Student: The target is a DUF1918 domain-containing protein: MFQAGDEVRITSCEDDPRATGRTGRIVDEVPPGPLTGGRWTVNGISLFIGPALCHTHELRKTGRRRPR

The starting antibody Fv, numbered sequentially along each chain, is: VH: EVQLVQSGAEVKKPGESLKISCKGSGYYFPNYSIGWVRQMPGKGLEWMGDIVPAHSFTYYSEKFKVQVTISADKSISTAYLQWSSLKASDTAMYYCARIERKMLFAMDYWGQGTLVTVSS VL: DIVMTQTPLSLSVTPGQPASISCRSSQSLLDSGGHTFLHWYLQKPGQSPQLLIYEASKRAEGVPDRFSGSGSGTDFTLKISRVEAEDVGVYYCMQSLQMPYTFGQGTKVEIK

Folding the sequences together gives this model.
């Protein structure tokens, strides 16, 4: 689905409502695993907020990459 | 029960380095940001920055960004605040606090504080 | 930076009487989803701050119901319906809408 460094748009964010509408970078999946339907750590969202833990359905790939 | 226990009071001279600690217990430490708050003698509270221990992502108030380093060692559930060269103006009480995302990033538990005194 | 302004800075109250503290932010703390990023802390003499109210109006665990918070947008109020001796200390509002997180100057409450 996603891999580290994918740029994503956060279409909604239950974990941190401040992140909604912004873009960020996929860091990892928490908990890891294909069967968990897990959440994704997204960082690099803005200078004003920290990382967000987002469900897969809350994210859309932009097609760009941010390696870090 | 959630506790944050800070290292003891420090008396230092200008130019010395210092690393103070904040150990969390009673919860899963890596999932909660730890913020550092300064209180100068007789003054109010100032947010200095915070760290996400799971990834060591750090966020600083611009005022403190070049003054201190915030770090964590999640294997021992401990966050740190560090100066490479103390100034007399660094004399203050320093608190760590846990940031609770479910309370819209309120600081729900606080350490007991570490008094840092810097004088010649 | 979001500036948080408290009034009054000092309050002397007869025991059993109400107290009210105002906090104003330089910009709205309400997001598009209706969330309010305003919290209140109490620092009793010689102690660490403790969370009192979060999200403008929700009492933290263990906080007596004589404490209440209200307001939205830029204007917020903390009320103590009947001040007791244990309520003395400095009250701070704080915004968490955006970094840097900022506190009001504090309101010192003492007993006459």
């Amino acid at each position: 689905m996603f891999q580290a460094g994918d740029e994503v748009r956060i279409t909604s964010c239950e974990d941190d409502p401040r992140a909604t509408g912004r873009t960020g970078r996929i860091v990892d999946e928490v908990p890891p695993g294909p069967l968990t339907g897990g959440r994704w750590t997204v960082n690099g969202i803005s200078l004003f907020i920290g990382p967000a833990l987002c469900h897969t359905h809350e994210l859309r790939k932009t097609g760009r990459r941010r390696p870090r | 029960e959630v506790q944050l226990v800070q290292s003891g009071a420090e008396v230092k001279k200008p130019g010395e380095s210092l690393k103070i600690s904040c150990k969390g217990s009673g919860y899963y430490f890596p999932n909660y940001s730890i913020g550092w708050v300064r209180q100068m003698p007789g003054k109010g509270l100032e947010w200095m920055g915070d760290i996400v221990p799971a990834h060591s992502f750090t966020y600083y108030s611009e005022k403190f960004k070049v003054q201190v380093t915030i770090s964590a060692d999640k294997s021992i559930s401990t966050a740190y605040l560090q100066w490479s060269s103390l100034k007399a103006s660094d004399t203050a009480m320093y608190y760590c606090a846990r940031i609770e995302r479910k309370m819209l990033f309120a600081m729900d538990y606080w350490g007991q504080g570490t008094l840092v005194t810097v004088s010649s | 930076d979001i500036v948080m302004t408290q009034t009054p800075l000092s309050l002397s109250v007869t025991p059993g009487q109400p107290a009210s503290i105002s906090c104003r932010s330089s910009q709205s703390l309400l997001d598009s989803g209706g969330h309010t990023f305003l919290h209140w802390y109490l620092q009793k003499p010689g102690q660490s701050p403790q969370l009192l109210i979060y999200e403008a109006s929700k009492r933290a665990e263990g906080v007596p119901d004589r404490f209440s918070g209200s307001g939205s947008g830029t204007d917020f109020t903390l009320k103590i319906s009947r001040v007791e001796a244990e309520d003395v200390g400095v009250y701070y509002c704080m915004q968490s809408l955006q970094m840097p997180y900022t506190f009001g100057q504090g309101t010192k409450v003492e007993i006459k």

Tutor: All structures and binding changes here are computed predictions, not measurements.

Student: What does heavy-chain R101M do in the first trial?

Tutor: It is predicted to weaken binding greatly. Heavy-chain Arg101, in CDR-H3, forms a salt bridge with target Asp15 and a hydrogen bond to the backbone of target Pro51. Methionine can replace neither, which may be why the model cannot place this variant reliably.

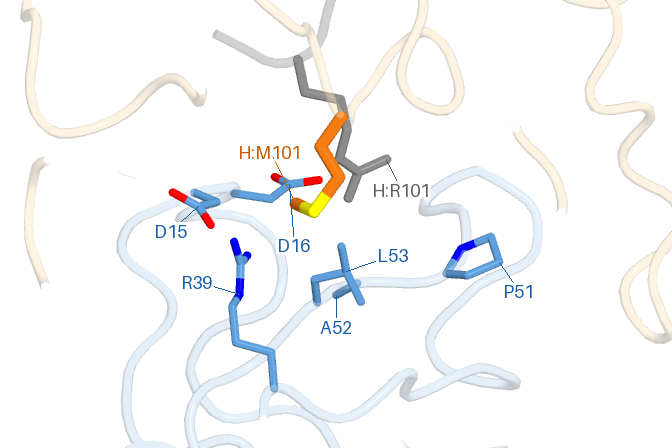
Heavy-chain R101M, with the old side chain gray, the new one orange and target residues blue, including Asp15 and Pro51. In every panel, a dashed line is a polar contact in that particular model; the text follows the consensus of the predictions, so the two can differ.

Student: What about heavy-chain M103A with light-chain Q98E?

Tutor: The pair is expected to hurt badly. Heavy-chain Met103 has no consistent target contact, while light-chain Gln98 rests against target Phe48. A charge beside that ring could be unfavorable, but the new structure is uncertain and either substitution may be responsible.

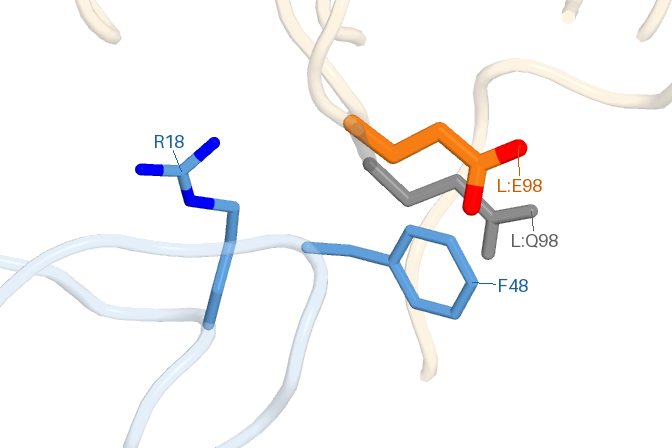
Light-chain Q98E with target Arg18 and Phe48.

Student: And heavy-chain M103G alone?

Tutor: That variant is far less likely to bind, by the model, and has no dependable pose. Contacts don't explain this. Perhaps methionine supports the shape of CDR-H3 in a way that very small residues cannot.

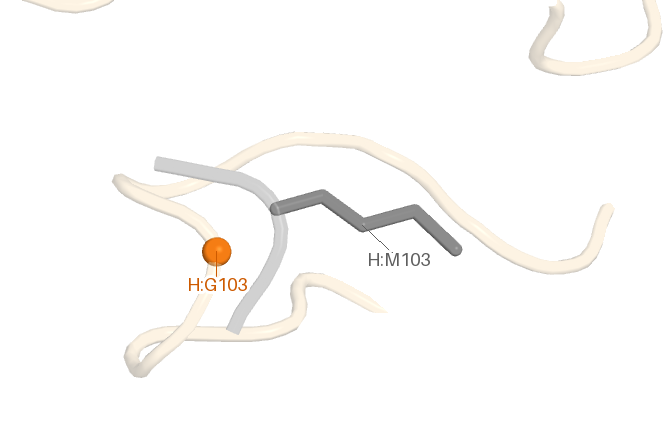
Heavy-chain M103G, with no target residue near enough to draw.

Student: How does light-chain S96W fare?

Tutor: It is predicted to be strongly deleterious. Light-chain Ser96, in CDR-L3, makes a backbone hydrogen bond with target Arg18. The variant cannot be placed with confidence, possibly because a bulky side chain crowds this close approach.

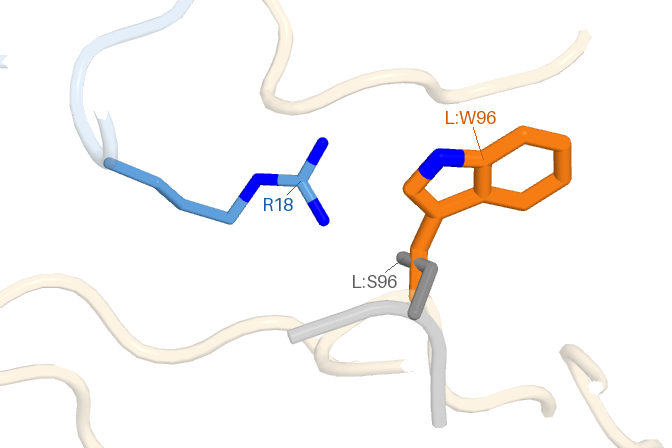
Light-chain S96W beside target Arg18.

Student: What of heavy-chain F105Y plus light-chain M99R?

Tutor: Together they are predicted to diminish binding sharply, leaving the pose unresolved. Heavy-chain Phe105 lies against target Asp16 and Arg18. Light-chain Met99 touches target Phe48 and Ile49, and its backbone hydrogen-bonds to that of Phe48. Arginine seems ill suited to that greasy patch, though this trial cannot separate the substitutions.

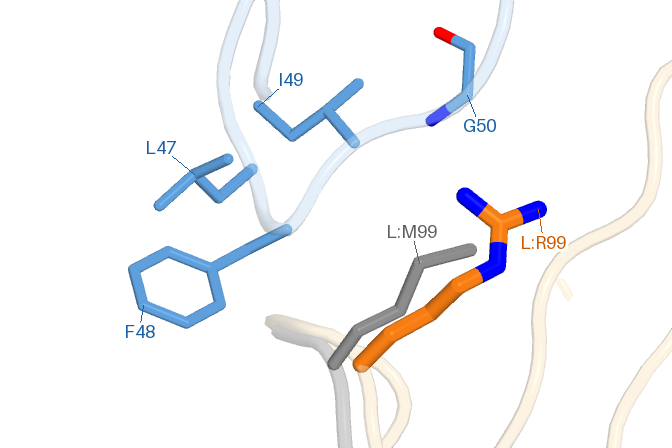
Light-chain M99R with target Leu47, Phe48, Ile49 and Gly50.

Student: And heavy-chain Y59Q with light-chain L97Q?

Tutor: They are expected to hurt severely. Heavy-chain Tyr59 hydrogen-bonds to target Asn43 and covers target Gly50 and Pro51, whereas light-chain Leu97 only grazes target Arg18 and Ile49. Glutamine can hydrogen-bond but lacks a flat ring for packing. That loss may matter, but there is no trustworthy structure to check.

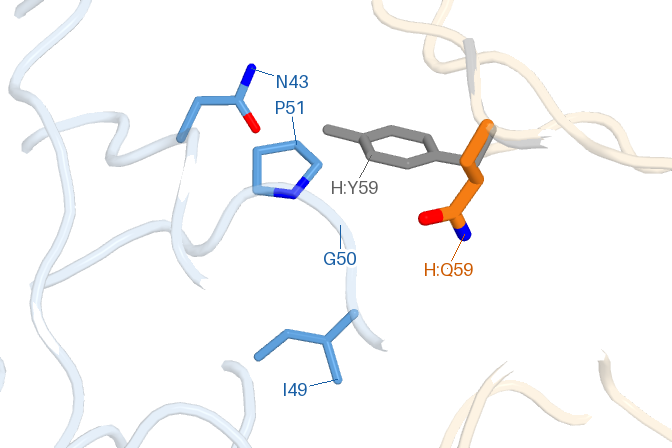
Heavy-chain Y59Q laid onto the earlier design's pose, with target Asn43, Gly50 and Pro51.

Student: What happens with heavy-chain N31Y?

Tutor: It is predicted to boost binding, and this variant replaces the start as the running best. Heavy-chain Asn31, in CDR-H1, makes no lasting contact, but tyrosine reaches target Val30 and Thr36. The larger ring probably covers nonpolar surface that asparagine leaves unused.

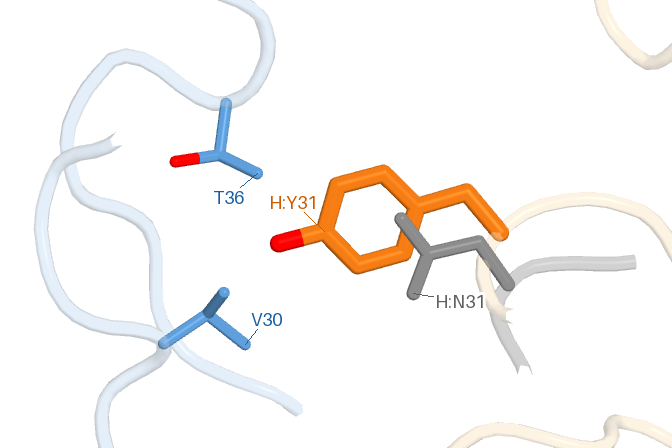
Heavy-chain N31Y with target Val30 and Thr36.

Student: What does light-chain S96W do on this background?

Tutor: Again it is predicted to weaken binding greatly, with no reliable pose. The added heavy-chain tyrosine apparently cannot offset whatever tryptophan disturbs near target Arg18.

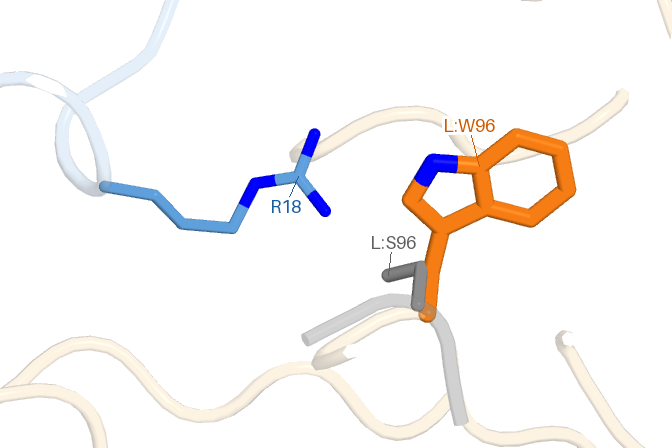
Light-chain S96W next to target Arg18.

Student: How about light-chain F37D and M99F?

Tutor: By the model, that variant is much less likely to bind, and its placement is unclear. Light-chain Phe37 presses against target Arg18, and aspartate gives up that ring despite offering an opposite charge. Phenylalanine at light-chain 99 stays hydrophobic but may fit target Phe48 and Ile49 less easily than flexible methionine. Either could account for the drop.

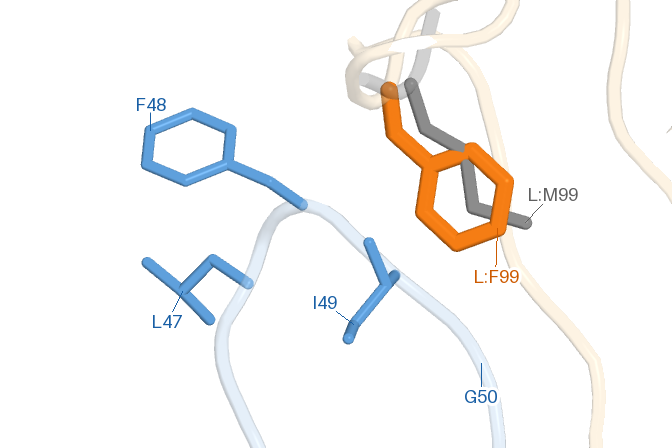
Light-chain M99F with target Leu47 through Gly50.

Student: And heavy-chain F105Y by itself?

Tutor: It is predicted to be highly deleterious even alone. Tyrosine adds only a hydroxyl to the ring that meets target Asp16 and Arg18. There may be no room or bonding partner for it, although the variant's pose is too uncertain to tell.

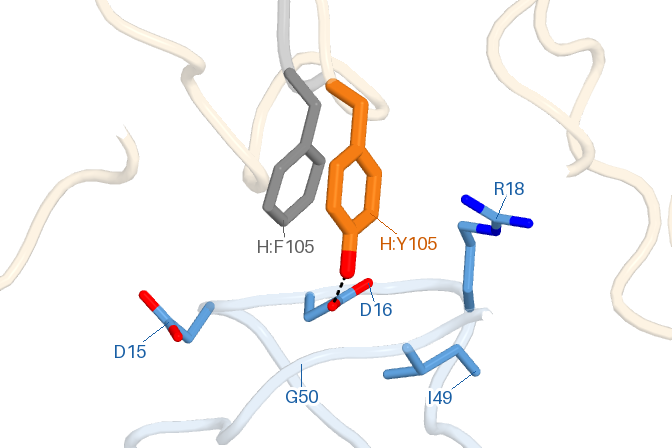
Heavy-chain F105Y with target residues including Asp16 and Arg18.

Student: What does heavy-chain H55Y change?

Tutor: It is predicted to be about neutral, so the running best keeps histidine. Heavy-chain His55 hydrogen-bonds to target Asp28 and touches both it and target Thr41. Tyrosine retains these, adding a hydrogen bond to Thr41 and contact with target Val27. Extra contacts need not improve a design.

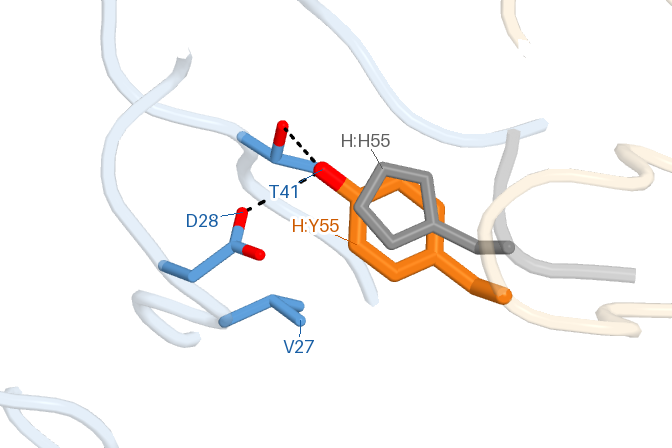
Heavy-chain H55Y with target Val27, Asp28 and Thr41.

Student: What about heavy-chain Y28F with light-chain D31M?

Tutor: The pair is expected to help, and both enter the running best. Light-chain Asp31 only brushes target Pro17, while methionine settles against target Pro17 and Arg18. Heavy-chain Tyr28 touches target Leu35, but phenylalanine there has no steady contact. Nonpolar packing on the proline is a plausible source of the gain, though neither substitution is tested alone.

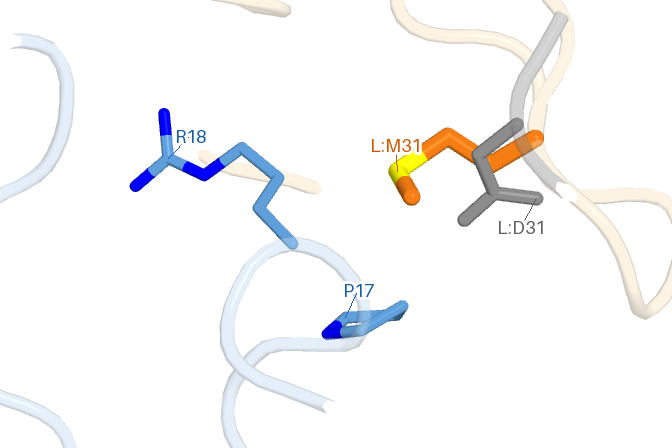
Light-chain D31M with target Pro17 and Arg18.

Student: And light-chain F37D with light-chain Y101Q?

Tutor: They are predicted to diminish binding steeply, and no clear pose emerges. Light-chain Phe37 here contacts target Pro17 and Arg18, and light-chain Tyr101 hydrogen-bonds to that same arginine. Shortening both side chains probably dismantles the site that holds it.

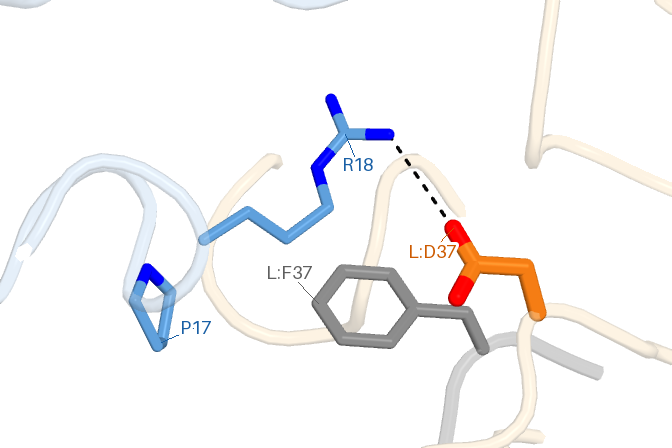
Light-chain F37D with target Pro17 and Arg18.

Student: How do heavy-chain Y31P and F57S fare?

Tutor: They are expected to hurt greatly. Heavy-chain Tyr31 sits on target Val30, and heavy-chain Phe57 spans target Val27, Asn43 and Pro51. Both rings disappear, and proline may also distort CDR-H1. The resulting complex is too uncertain to show which matters more.

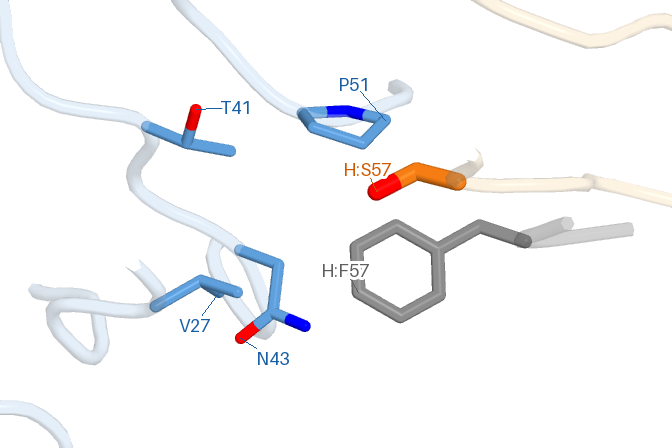
Heavy-chain F57S with target Val27, Thr41, Asn43 and Pro51.

Student: What of heavy-chain Y31K plus light-chain S96V?

Tutor: This combination is predicted to weaken binding substantially. Lysine loses the tyrosine's contact with target Val30, and heavy-chain His55 stops packing against target Asp28. Light-chain Val96 keeps the backbone hydrogen bond with target Arg18. That points toward the lost ring, without clearing the branched valine.

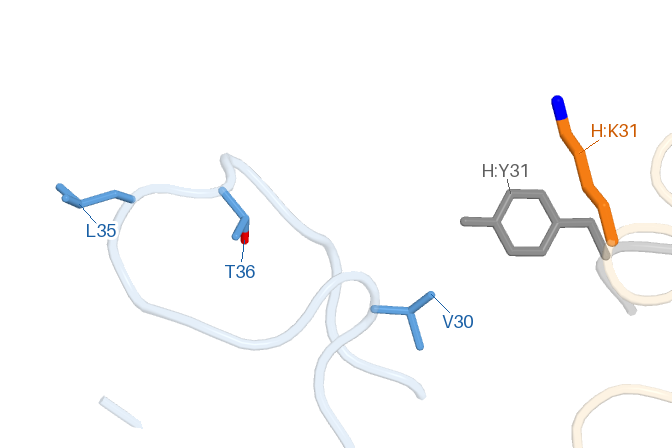
Heavy-chain Y31K with target Val30, Leu35 and Thr36.

Student: And heavy-chain V52F with light-chain M31L?

Tutor: They are predicted to strengthen binding, and the running best takes both. Each keeps its predecessor's partners: target Pro51 for heavy-chain Phe52, and target Pro17 and Arg18 for light-chain Leu31. Elsewhere, heavy-chain His55 now reaches target Val27, and heavy-chain Arg101 reaches target Leu53. This suggests a snugger fit, which could come from either substitution.

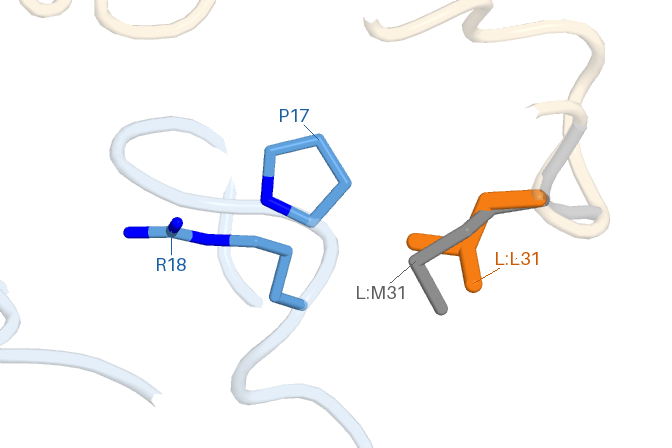
Light-chain M31L with target Pro17 and Arg18.

Student: What does light-chain F37R do?

Tutor: It makes the antibody far less likely to bind, by the model. Arginine still touches target Arg18 and gains a salt bridge with target Asp16, but it puts two positive charges close together. Heavy-chain Leu104, Phe105 and His55 lose their packing against target Pro17, Arg18 and Thr41, respectively. New contacts, from heavy-chain Tyr31 to target Pro31 and light-chain Leu97 to target Arg18, apparently don't compensate. Since the variants with aspartate here also fare poorly, an uncharged ring seems preferred.

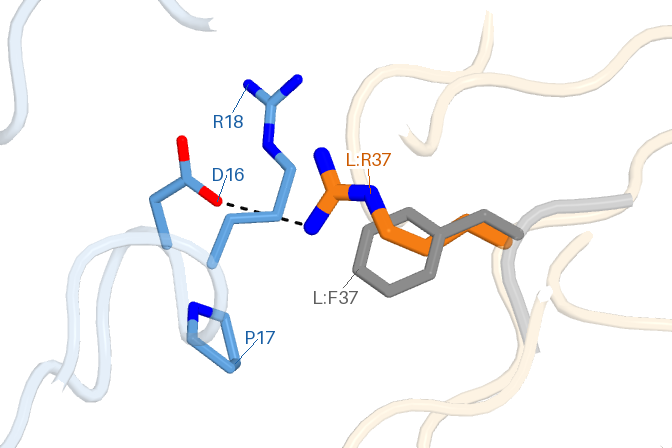
Light-chain F37R with target Asp16, Pro17 and Arg18.

Student: How about heavy-chain F52N?

Tutor: It is predicted to be severely deleterious. Asparagine scarcely reaches target Pro51, which phenylalanine packs against. Heavy-chain Tyr31 and Arg101 also lose target Leu53, and heavy-chain His55 loses target Val27. The proline seems to need a nonpolar partner, as valine and phenylalanine both are.

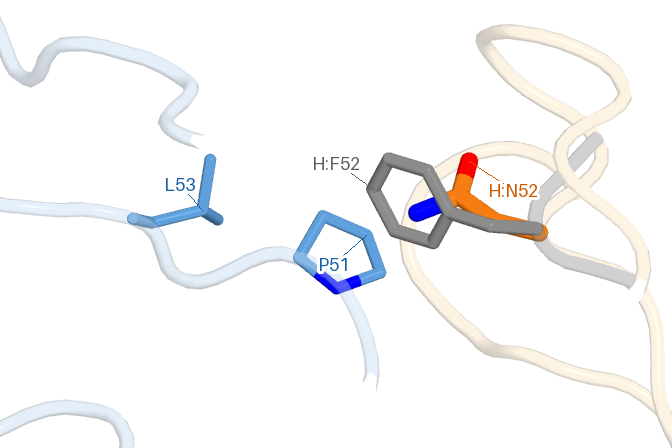
Heavy-chain F52N with target Pro51 and Leu53.

Student: Which design is best overall?

Tutor: The one carrying heavy-chain Y28F, N31Y and V52F and light-chain D31L, relative to the start: VH: EVQLVQSGAEVKKPGESLKISCKGSGYFFPYYSIGWVRQMPGKGLEWMGDIFPAHSFTYYSEKFKVQVTISADKSISTAYLQWSSLKASDTAMYYCARIERKMLFAMDYWGQGTLVTVSS VL: DIVMTQTPLSLSVTPGQPASISCRSSQSLLLSGGHTFLHWYLQKPGQSPQLLIYEASKRAEGVPDRFSGSGSGTDFTLKISRVEAEDVGVYYCMQSLQMPYTFGQGTKVEIK

By the model, it is far more likely to bind than the starting design, and its interface is predicted with confidence.

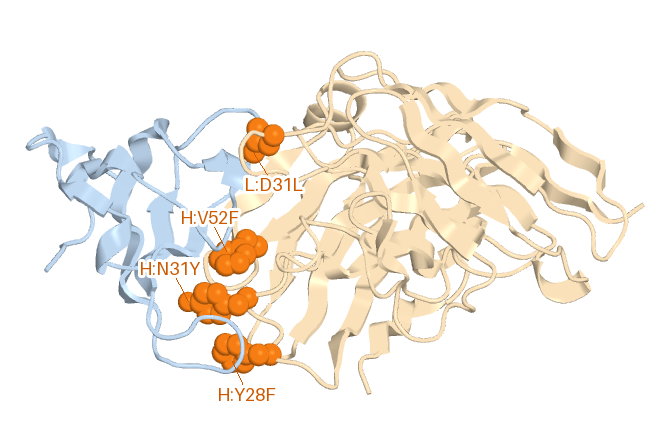
The whole final complex, with the target pale blue, the antibody pale orange and side chains that differ from the start as orange spheres.

Student: So what does this target want from a binder?

Tutor: The predictions favor a largely uncharged cradle around target Pro17 and Arg18. It uses phenylalanine at light-chain 37 and heavy-chain 105, a nonpolar residue such as leucine at light-chain 31, and hydrogen bonds from light-chain Tyr101 and the small light-chain Ser96.

Around target Pro51 they favor the rings of heavy-chain Phe52, Phe57 and Tyr59, with heavy-chain Arg101 pairing with target Asp15. Heavy-chain Tyr31 covers target Val30, light-chain Gln98 and Met99 meet target Phe48, and either histidine or tyrosine at heavy-chain 55 serves target Asp28. Preferences seen only in paired substitutions are less certain.

They disfavor charge at light-chain 37, great bulk at light-chain 96, an added hydroxyl at heavy-chain 105, and small polar residues in place of contacting rings. They also favor keeping heavy-chain Met103, even though it makes no steady contact with the target.